The starting design was an 89-residue minibinder modelled against the sHSP domain of mouse heat shock protein beta-8.

Target: RFGVPAEGRSPPPFPGEPWKVCVNVHSFKPEELMVKTKDGYVEVSGKHEEKQQEGGIVSKNFTKKIQLPAEVDPATVFASLSPEGLLIIEAPQVPPYSPFGESSFNNE

Starting design: QEEIPVPIGIGLFEDPRLMAREGEEREARFAAENLRLRARSPDLARRLEAALLMMLDRYAPYFESRREVRRARRAIRRFARERRRRLAQ

Here is the predicted structure of the unmutated complex.
């Protein structure tokens, strides 16, 4: 998008501030983490395995489900991991309805 | 109940030095991965493209220059267009 931010009568832009939640995952390496969407939730999971000197395996598991607001399209959810181990989950928010000028095919 | 992976960008939004040095390439790679894994229809590709551009604009101040932001924006638009083309075949 080039130029001045659209204000006024334009196609429906993403309104306001993005939806954002943060999850502390400092105990896991980045490759041990997985983020996915399912059924209106974002699921964050982590799995860590350590091999014990006795030959056994100790694992540490983490799962958190976060409900997506109605204003959030699951297809637009993004995740990023900070150096401090904070997982940031964000998505643009779309208003519940368009006030005017809608001619697009929104099958929802 | 379909599970859709969400790629994790590492250091992209929380480390200004990475954005200043590698921001355009990281953003392009992040966009390509998101489009590849998540855009299952041309409509989803359009929605994901718009969201990626919005997030790019939010983090644009951390880029080294406006030229790199423009390059990242072009890459996002190109990957989304290519994805839509493949999905339409």
């Amino acid at each position: 998008r080039f130029g001045v931010p659209a204000e006024g009568r334009s196609p429906p832009p993403f309104p306001g501030e993005p939806w954002k939640v943060c999850v502390n995952v400092h105990s896991f390496k980045p490759e041990e983490l997985m983020v996915k969407t399912k059924d209106g939730y974002v699921e964050v999971s982590g799995k860590h395995e350590e091999k014990q000197q006795e030959g056994g395996i100790v694992s540490k598991n983490f799962t958190k489900k976060i409900q997506l607001p109605a204003e959030v399209d699951p297809a637009t959810v993004f995740a990023s991991l900070s150096p401090e181990g904070l997982l940031i989950i964000e998505a643009p928010q779309v208003p519940p309805y368009s006030p005017f000028g809608e001619s697009s095919f929104n099958n929802e | 109940q379909e599970e859709i992976p969400v790629p994790i960008g590492i250091g992209l939004f929380e480390d200004p030095r990475l954005m200043a040095r590698e921001g355009e390439e990281r953003e392009a790679r992040f966009a390509a991965e998101n489009l590849r894994l998540r855009a299952r229809s041309p409509d989803l590709a359009r929605r994901l493209e718009a969201a990626l551009l919005m997030m790019l604009d939010r983090y644009a101040p951390y880029f080294e220059s406006r030229r790199e932001v423009r390059r990242a924006r072009r890459a996002i638009r190109r990957f989304a267009r290519e994805r839509r083309r493949r999905l339409a075949q």

The binder's extended N-terminal segment lay along the target's strands, hydrogen bonding backbone to backbone with target Val35, Thr37, Ala79 and Leu81. Its first two helices surrounded target Phe78 and reached Glu90 and Pro92. Nothing was measured at the bench: every structure and outcome here was computed. Mutations always refer to the binder, and each mutant was made from and compared with the current lead, initially this design.

## Mutant 1

I10L+M55K changed loop residue Ile10, which grazed target Pro30 and Leu81, and Met55 in helix 2, which rested on target Pro18, Phe78, Glu90 and Pro92. By the model, the mutant was far less likely to bind. No reliable pose emerged to show which mutation mattered.

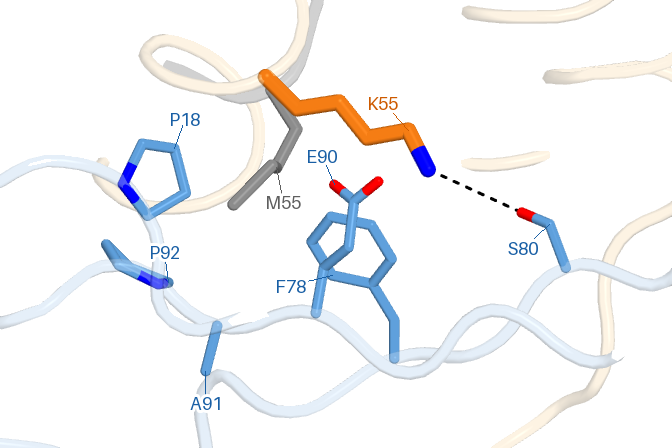
M55K near target Phe78 and Glu90, with the old side chain gray, the new one orange and target residues blue. Only one of the repeated predictions is pictured each time, with dashes for its possible hydrogen bonds; the discussion ignores those that don't recur across predictions.

## Mutant 2

I10L+P42L+M55F+E64K altered the same two contact positions, plus Pro42 in helix 2 and loop residue Glu64, neither in steady contact. Predicted binding became far less likely. The model could not place the binder confidently, leaving the cause open.

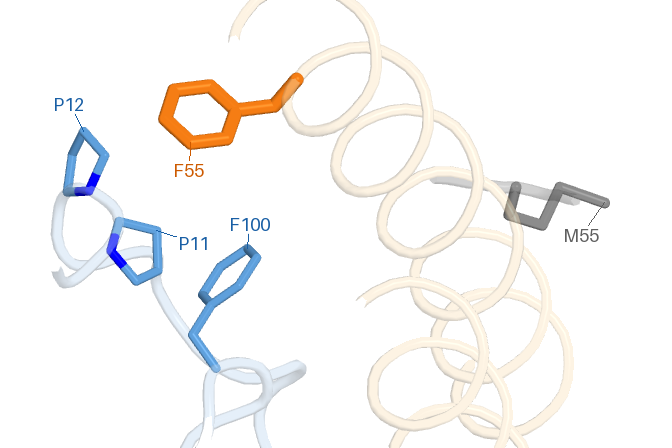
M55F near target Pro11, Pro12 and Phe100, with the old binder overlaid on the new pose.

## Mutant 3

L18Q+M55K replaced Leu18, a helix 1 residue without a target partner, and again the methionine lying on target Phe78. The model rated it far less likely to bind. Both mutations made hydrophobic positions polar, but there was no dependable complex to explain the loss.

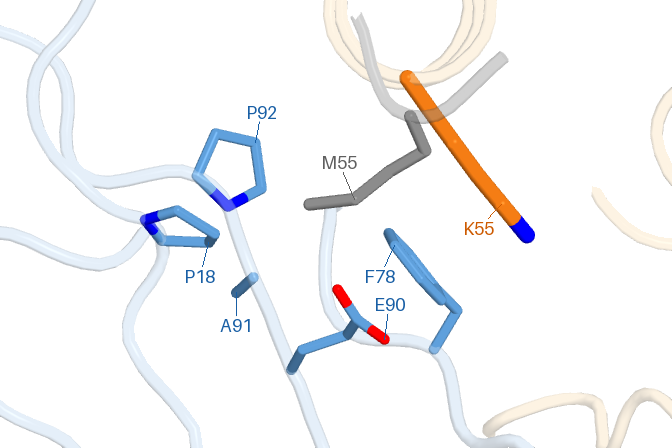
M55K beside target Pro18, Phe78 and Glu90.

## Mutant 4

I8R+I10P+L48Y+M55R changed Ile10 and Met55 along with loop residue Ile8, nestled among target Leu33, Val35, Ser80 and Leu87, and Leu48 in helix 2, against target Phe78. This mutant was less likely to bind, by the model.

Binder Tyr48 hydrogen bonded to target Ala75, and binder Arg55 paired with target Glu90. However, the pose shifted, and binder Arg8 lay by target Pro30. A charged side chain probably suited the isoleucine's hydrophobic site poorly, though its effect was not isolated.

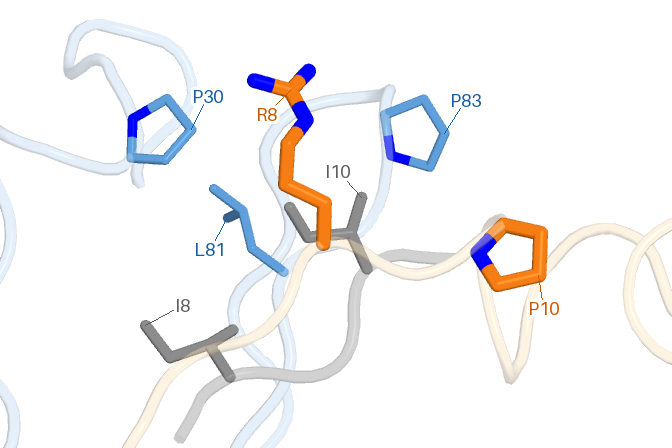
I8R+I10P near target Pro30, Leu81 and Pro83, with the old binder overlaid on the new pose.

## Mutant 5

V6Q+I8Y+N34V+L52E altered Ile8 and the binder's Val6, Asn34 and Leu52, the latter three all touching target Phe78. Binding was predicted to be far less likely. The pose was uncertain, but polar replacements at positions 6 and 52 may have spoiled the hydrophobic cover over that ring.

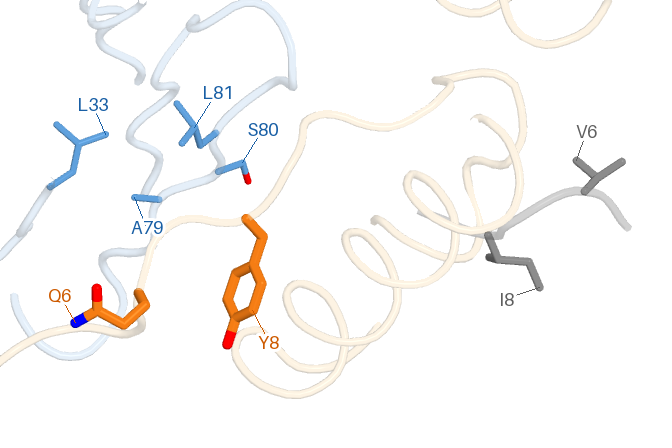
V6Q+I8Y near target Leu33, Ala79 and Leu81, with the old binder overlaid on the new pose.

## Mutant 6

L37E+M55K put charges at Leu37 in helix 1, which had no steady contact, and at Met55, beside target Phe78 and Glu90. The model found this pair far less likely to bind. It gave no trustworthy contacts from which to infer why.

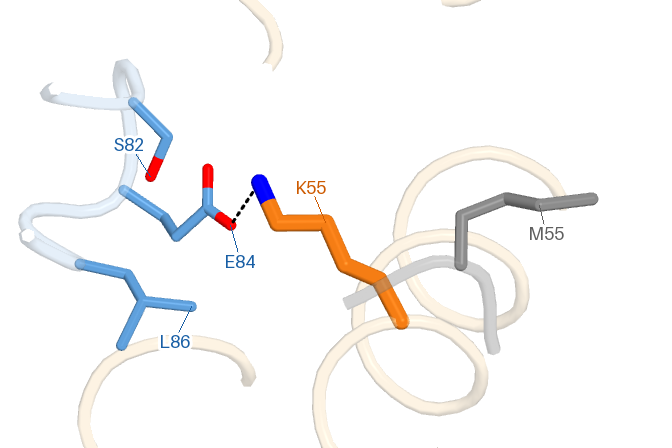
M55K near target Ser82, Glu84 and Leu86, with the old binder overlaid on the new pose.

## Mutant 7

I8R+F13W replaced the well-packed Ile8 and loop residue Phe13, which brushed target Ser80 and Glu90. By the model, binding was far less likely. No convincing pose remained, plausibly because arginine could not replace isoleucine against target Leu33 and Val35.

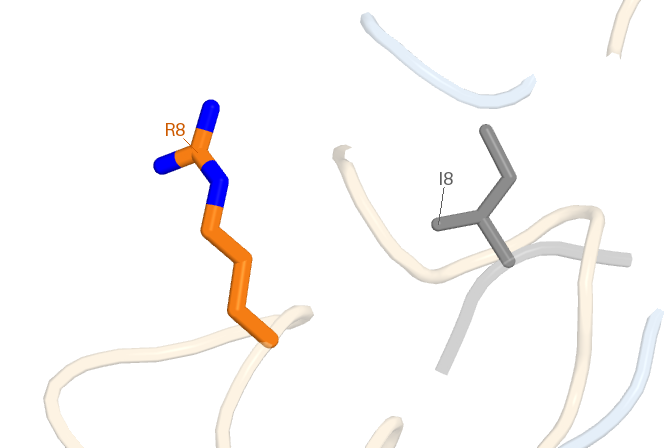
I8R with the old binder overlaid on the new pose and no target residue near enough to draw.

## Mutant 8

E2R+P7S+E14Q+E27F changed loop residue Glu14, which lay on target Ile88, and three binder residues with little or no contact. The mutant was about as likely to bind, by the model, and was not kept. Binder Gln14 stayed on target Ile88 and binder Arg2 reached target Glu108, suggesting tolerant positions.

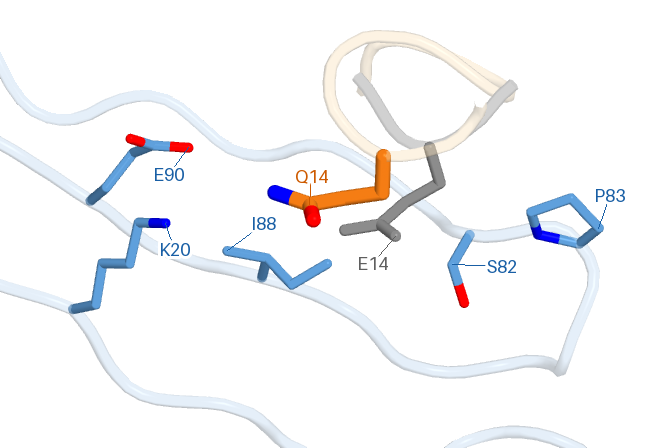
E14Q near target Lys20, Ser82 and Ile88.

## Mutant 9

E27F+L37E+M55K+E68D revisited Met55, on target Phe78 and Glu90, alongside noncontacting residues in helices 1 and 3. The model judged it more likely to bind, and it became the current lead.

Binder Lys55 lay against target Phe78 and formed a salt bridge with Glu90, a sensible fit for a hydrocarbon stem with a charged tip. Binder Ala50 and Met54 also reached target Pro96. Yet only E27F+E68D separated this design from mutant 6, and neither residue steadily touched the target, so the contacts did not explain the reversal.

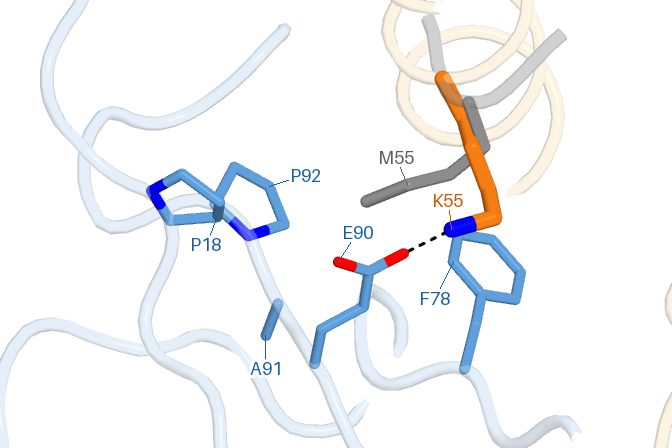
M55K beside target Phe78, Glu90 and Pro92.

## Mutant 10

E14Q+R40S neutralized two loop residues: Glu14, now against target Ser82 and Pro83, and Arg40, which lacked a partner. The predicted likelihood of binding barely moved, and the current lead stood. Binder Gln14 gained a hydrogen bond to target Ser80, apparently with little net benefit.

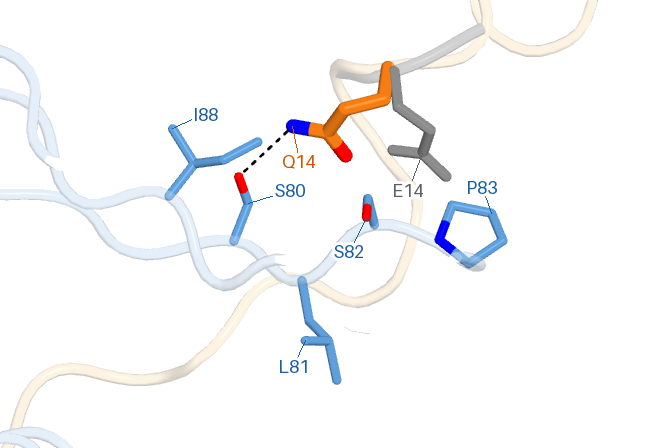
E14Q near target Ser80, Ser82 and Ile88.

## Mutant 11

P7S+I8R+I10L+M54R changed the loop running past target Leu33, Val35 and Leu81, plus Met54 in helix 2, on target Pro92 and Pro96. It was less likely to bind, according to the model. Binder Ser7 now made backbone bonds to target Ala79 and Leu81, while binder Arg8 again moved to target Pro30. The segment seemed to have slipped out of register, perhaps keeping the charge away from the hydrophobic site.

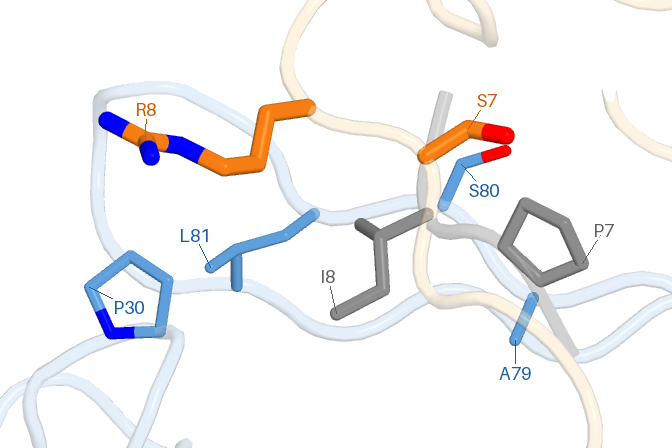
P7S+I8R near target Pro30, Ala79 and Leu81, with the old binder overlaid on the new pose.

## Mutant 12

R38S+R58V removed two arginines. Arg38 in helix 1 had hydrogen bonded to the backbone of target Pro74, Ala75 and Val77, while Arg58 in helix 2 had touched target Pro18 and paired with Glu90. The model made binding far less likely. Binder Ser38 only grazed target Ala75, and binder Val58 had no steady contact. The shorter side chains probably lacked the reach, though their effects could not be separated.

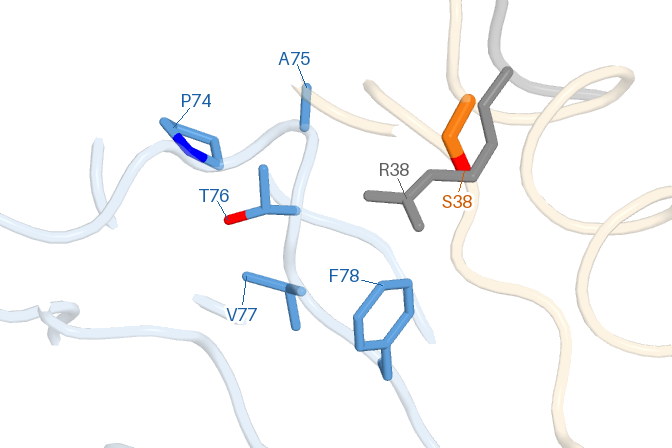
R38S beside target Pro74, Ala75 and Val77.

## Mutant 13

G9W+G11W enlarged two loop glycines whose backbones bonded to target Leu81 and, for Gly9, Ala79. By the model, the result was less likely to bind. Binder Trp9 kept its backbone bonds, but Trp11 lost its own, and Ile8 lost some packing. Bulk at position 11 seemed the likelier problem.

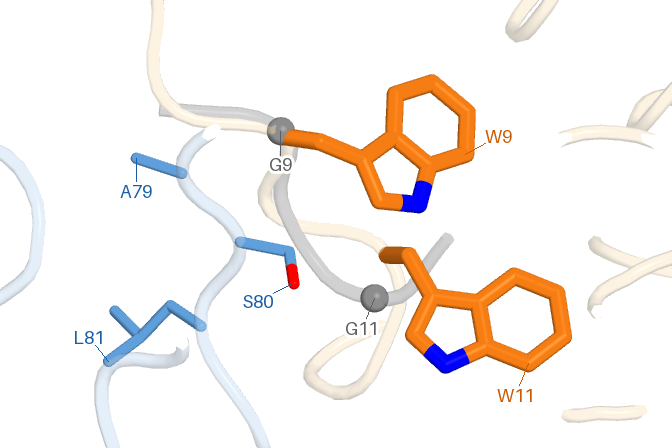
G9W+G11W along target Ala79, Ser80 and Leu81.

## Mutant 14

N34Q+M54F changed Asn34 in helix 1, against target Phe78, and Met54, against target Pro92 and Pro96. The mutant was slightly more likely to bind, by the model, and became the current lead. Both new residues kept those partners. A longer amide or an aromatic ring against prolines may have fitted more snugly, but neither was tested alone.

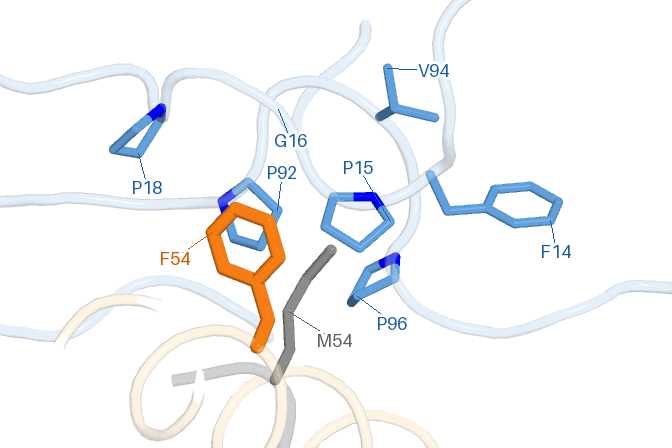
M54F among target Phe14, Pro18, Pro92 and Pro96.

## Mutant 15

E25R+Q34N+F54M+E64K reverted those two contact residues and reversed two charges outside the interface. Predicted binding became less likely. Binder Asn34 still met target Phe78, while binder Met54 touched target Phe14, Pro92 and Val94 but not Pro96. This fitted a benefit from the preceding pair, although the charge changes could have contributed.

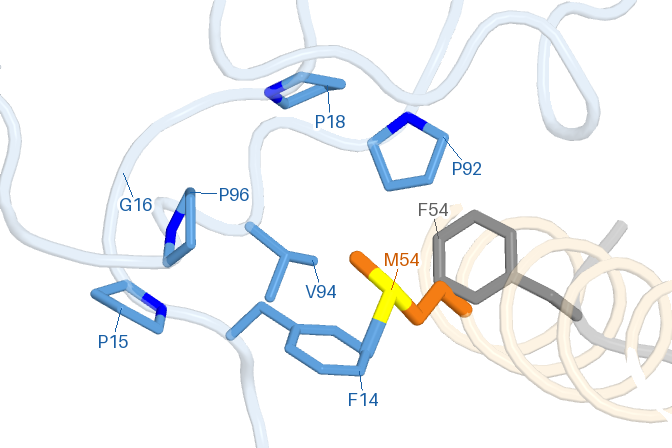
F54M among target Phe14, Pro92, Val94 and Pro96.

## Mutant 16

G9Y+I10L altered Gly9, bonded to target Ala79 and Leu81, and Ile10, resting on that leucine. The model found it about equally likely to bind, so the current lead remained. Binder Tyr9 preserved the backbone bonds and touched target Ser80, while binder Leu10 met target Pro30 and Leu81. Position 9 apparently had room for a ring.

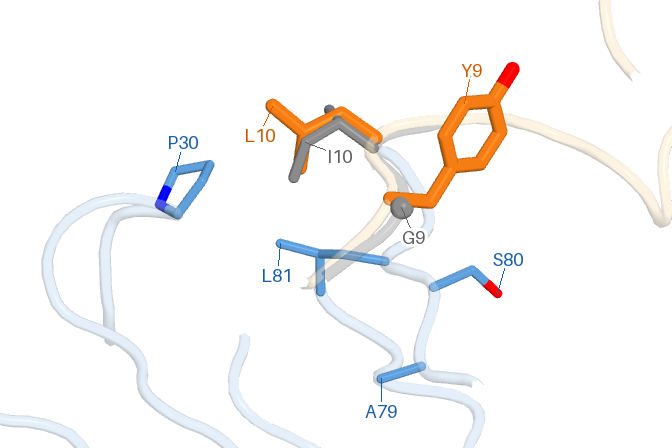
G9Y+I10L beside target Pro30, Ser80 and Leu81.

## Mutant 17

I10W+G11Y+F13K+D43H changed Ile10 and Gly11, both at target Leu81, Phe13, which skimmed target Ser80, and noncontacting Asp43 in helix 2. It was less likely to bind, by the model. Binder Tyr11 kept its backbone bond and added packing, and Trp10 and His43 also made contact, but Lys13 sat near target Lys20. Charge repulsion or crowding in the loop may have outweighed the gains.

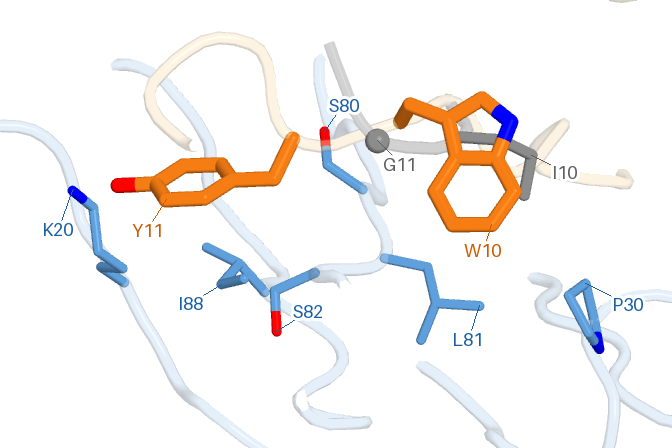
I10W+G11Y near target Pro30, Leu81 and Ile88, with the old binder overlaid on the new pose.

## Mutant 18

I4Q+P42L replaced Ile4, whose backbone paired with target Thr37, and Pro42, without a partner early in helix 2. The model rated it slightly more likely to bind, making it the current lead. Binder Gln4 kept the backbone bond and Leu42 stayed off the interface. Binder Leu12 settled onto target Ser80, Ser82 and Ile88 as some other loop contacts lapsed, so any benefit seemed indirect.

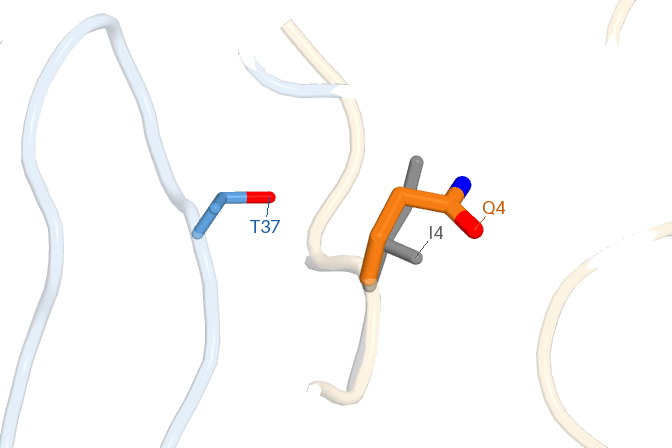
I4Q beside target Thr37.

## Mutant 19

E3R+Q34F changed Glu3 near the N-terminus, salt bridged to target Lys36 and Lys38, and Gln34, against target Phe78. By the model, binding was far less likely. No reliable pose was found. Arginine facing lysines would be expected to repel them, though the new ring at position 34 could also have interfered.

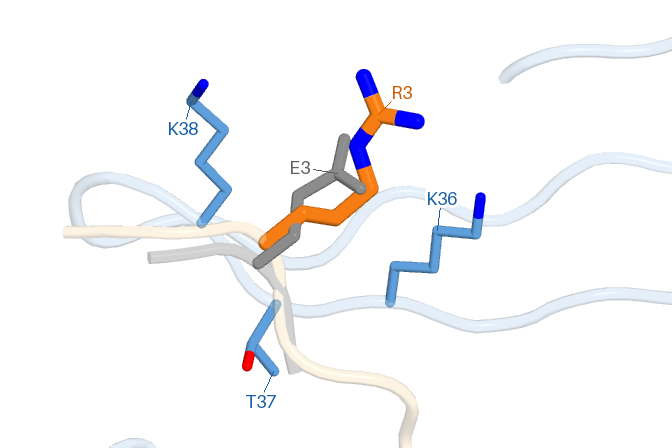
E3R near target Lys36, Thr37 and Lys38.

## The resulting design

Mutant 18 was the best overall and, by the model, far more likely to bind than the start. It carried I4Q+E27F+N34Q+L37E+P42L+M54F+M55K+E68D and had a confidently predicted interface.

Final design: QEEQPVPIGIGLFEDPRLMAREGEERFARFAAEQLRERARSLDLARRLEAALLFKLDRYAPYFESRRDVRRARRAIRRFARERRRRLAQ

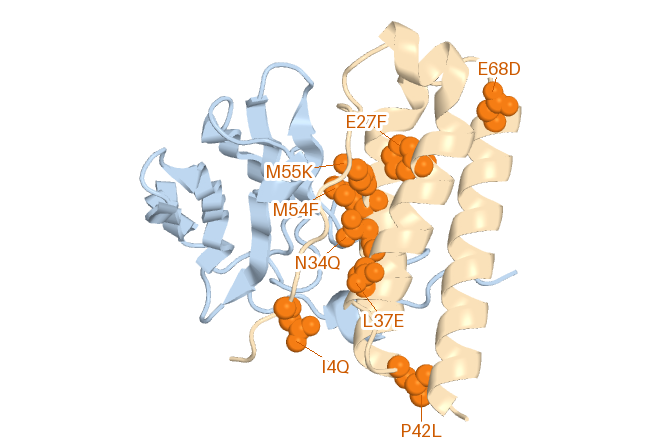
The final complex, with the target pale blue, the binder pale orange and side chains that differ from the start as orange spheres.

## What the predictions favored

The predictions favored an extended binder segment pairing with the target's strands through the backbones of positions 4, 6, 9 and 11. It carried an acid at position 3 for target Lys36 and Lys38, and branched hydrophobic side chains at 6 and 8 around target Val35. Position 9 tolerated tyrosine, whereas the best designs kept glycine at 11.

In the helices, binder Phe30, Gln34, Leu48, Ala51 and Leu52 formed a mostly hydrophobic cradle for target Phe78. Binder Arg38 reached the target backbone, binder Phe54 and Arg58 met target prolines, and binder Lys55 and Tyr59 engaged target Glu90. The lysine fared well only once E27F+E68D accompanied it.

The changes to avoid, all inferred from combined mutations, were arginine or tyrosine at binder position 8, large rings at 11, positive charge at 3 or 13, polar residues at 6 and 52, and short replacements for the arginines at 38 and 58.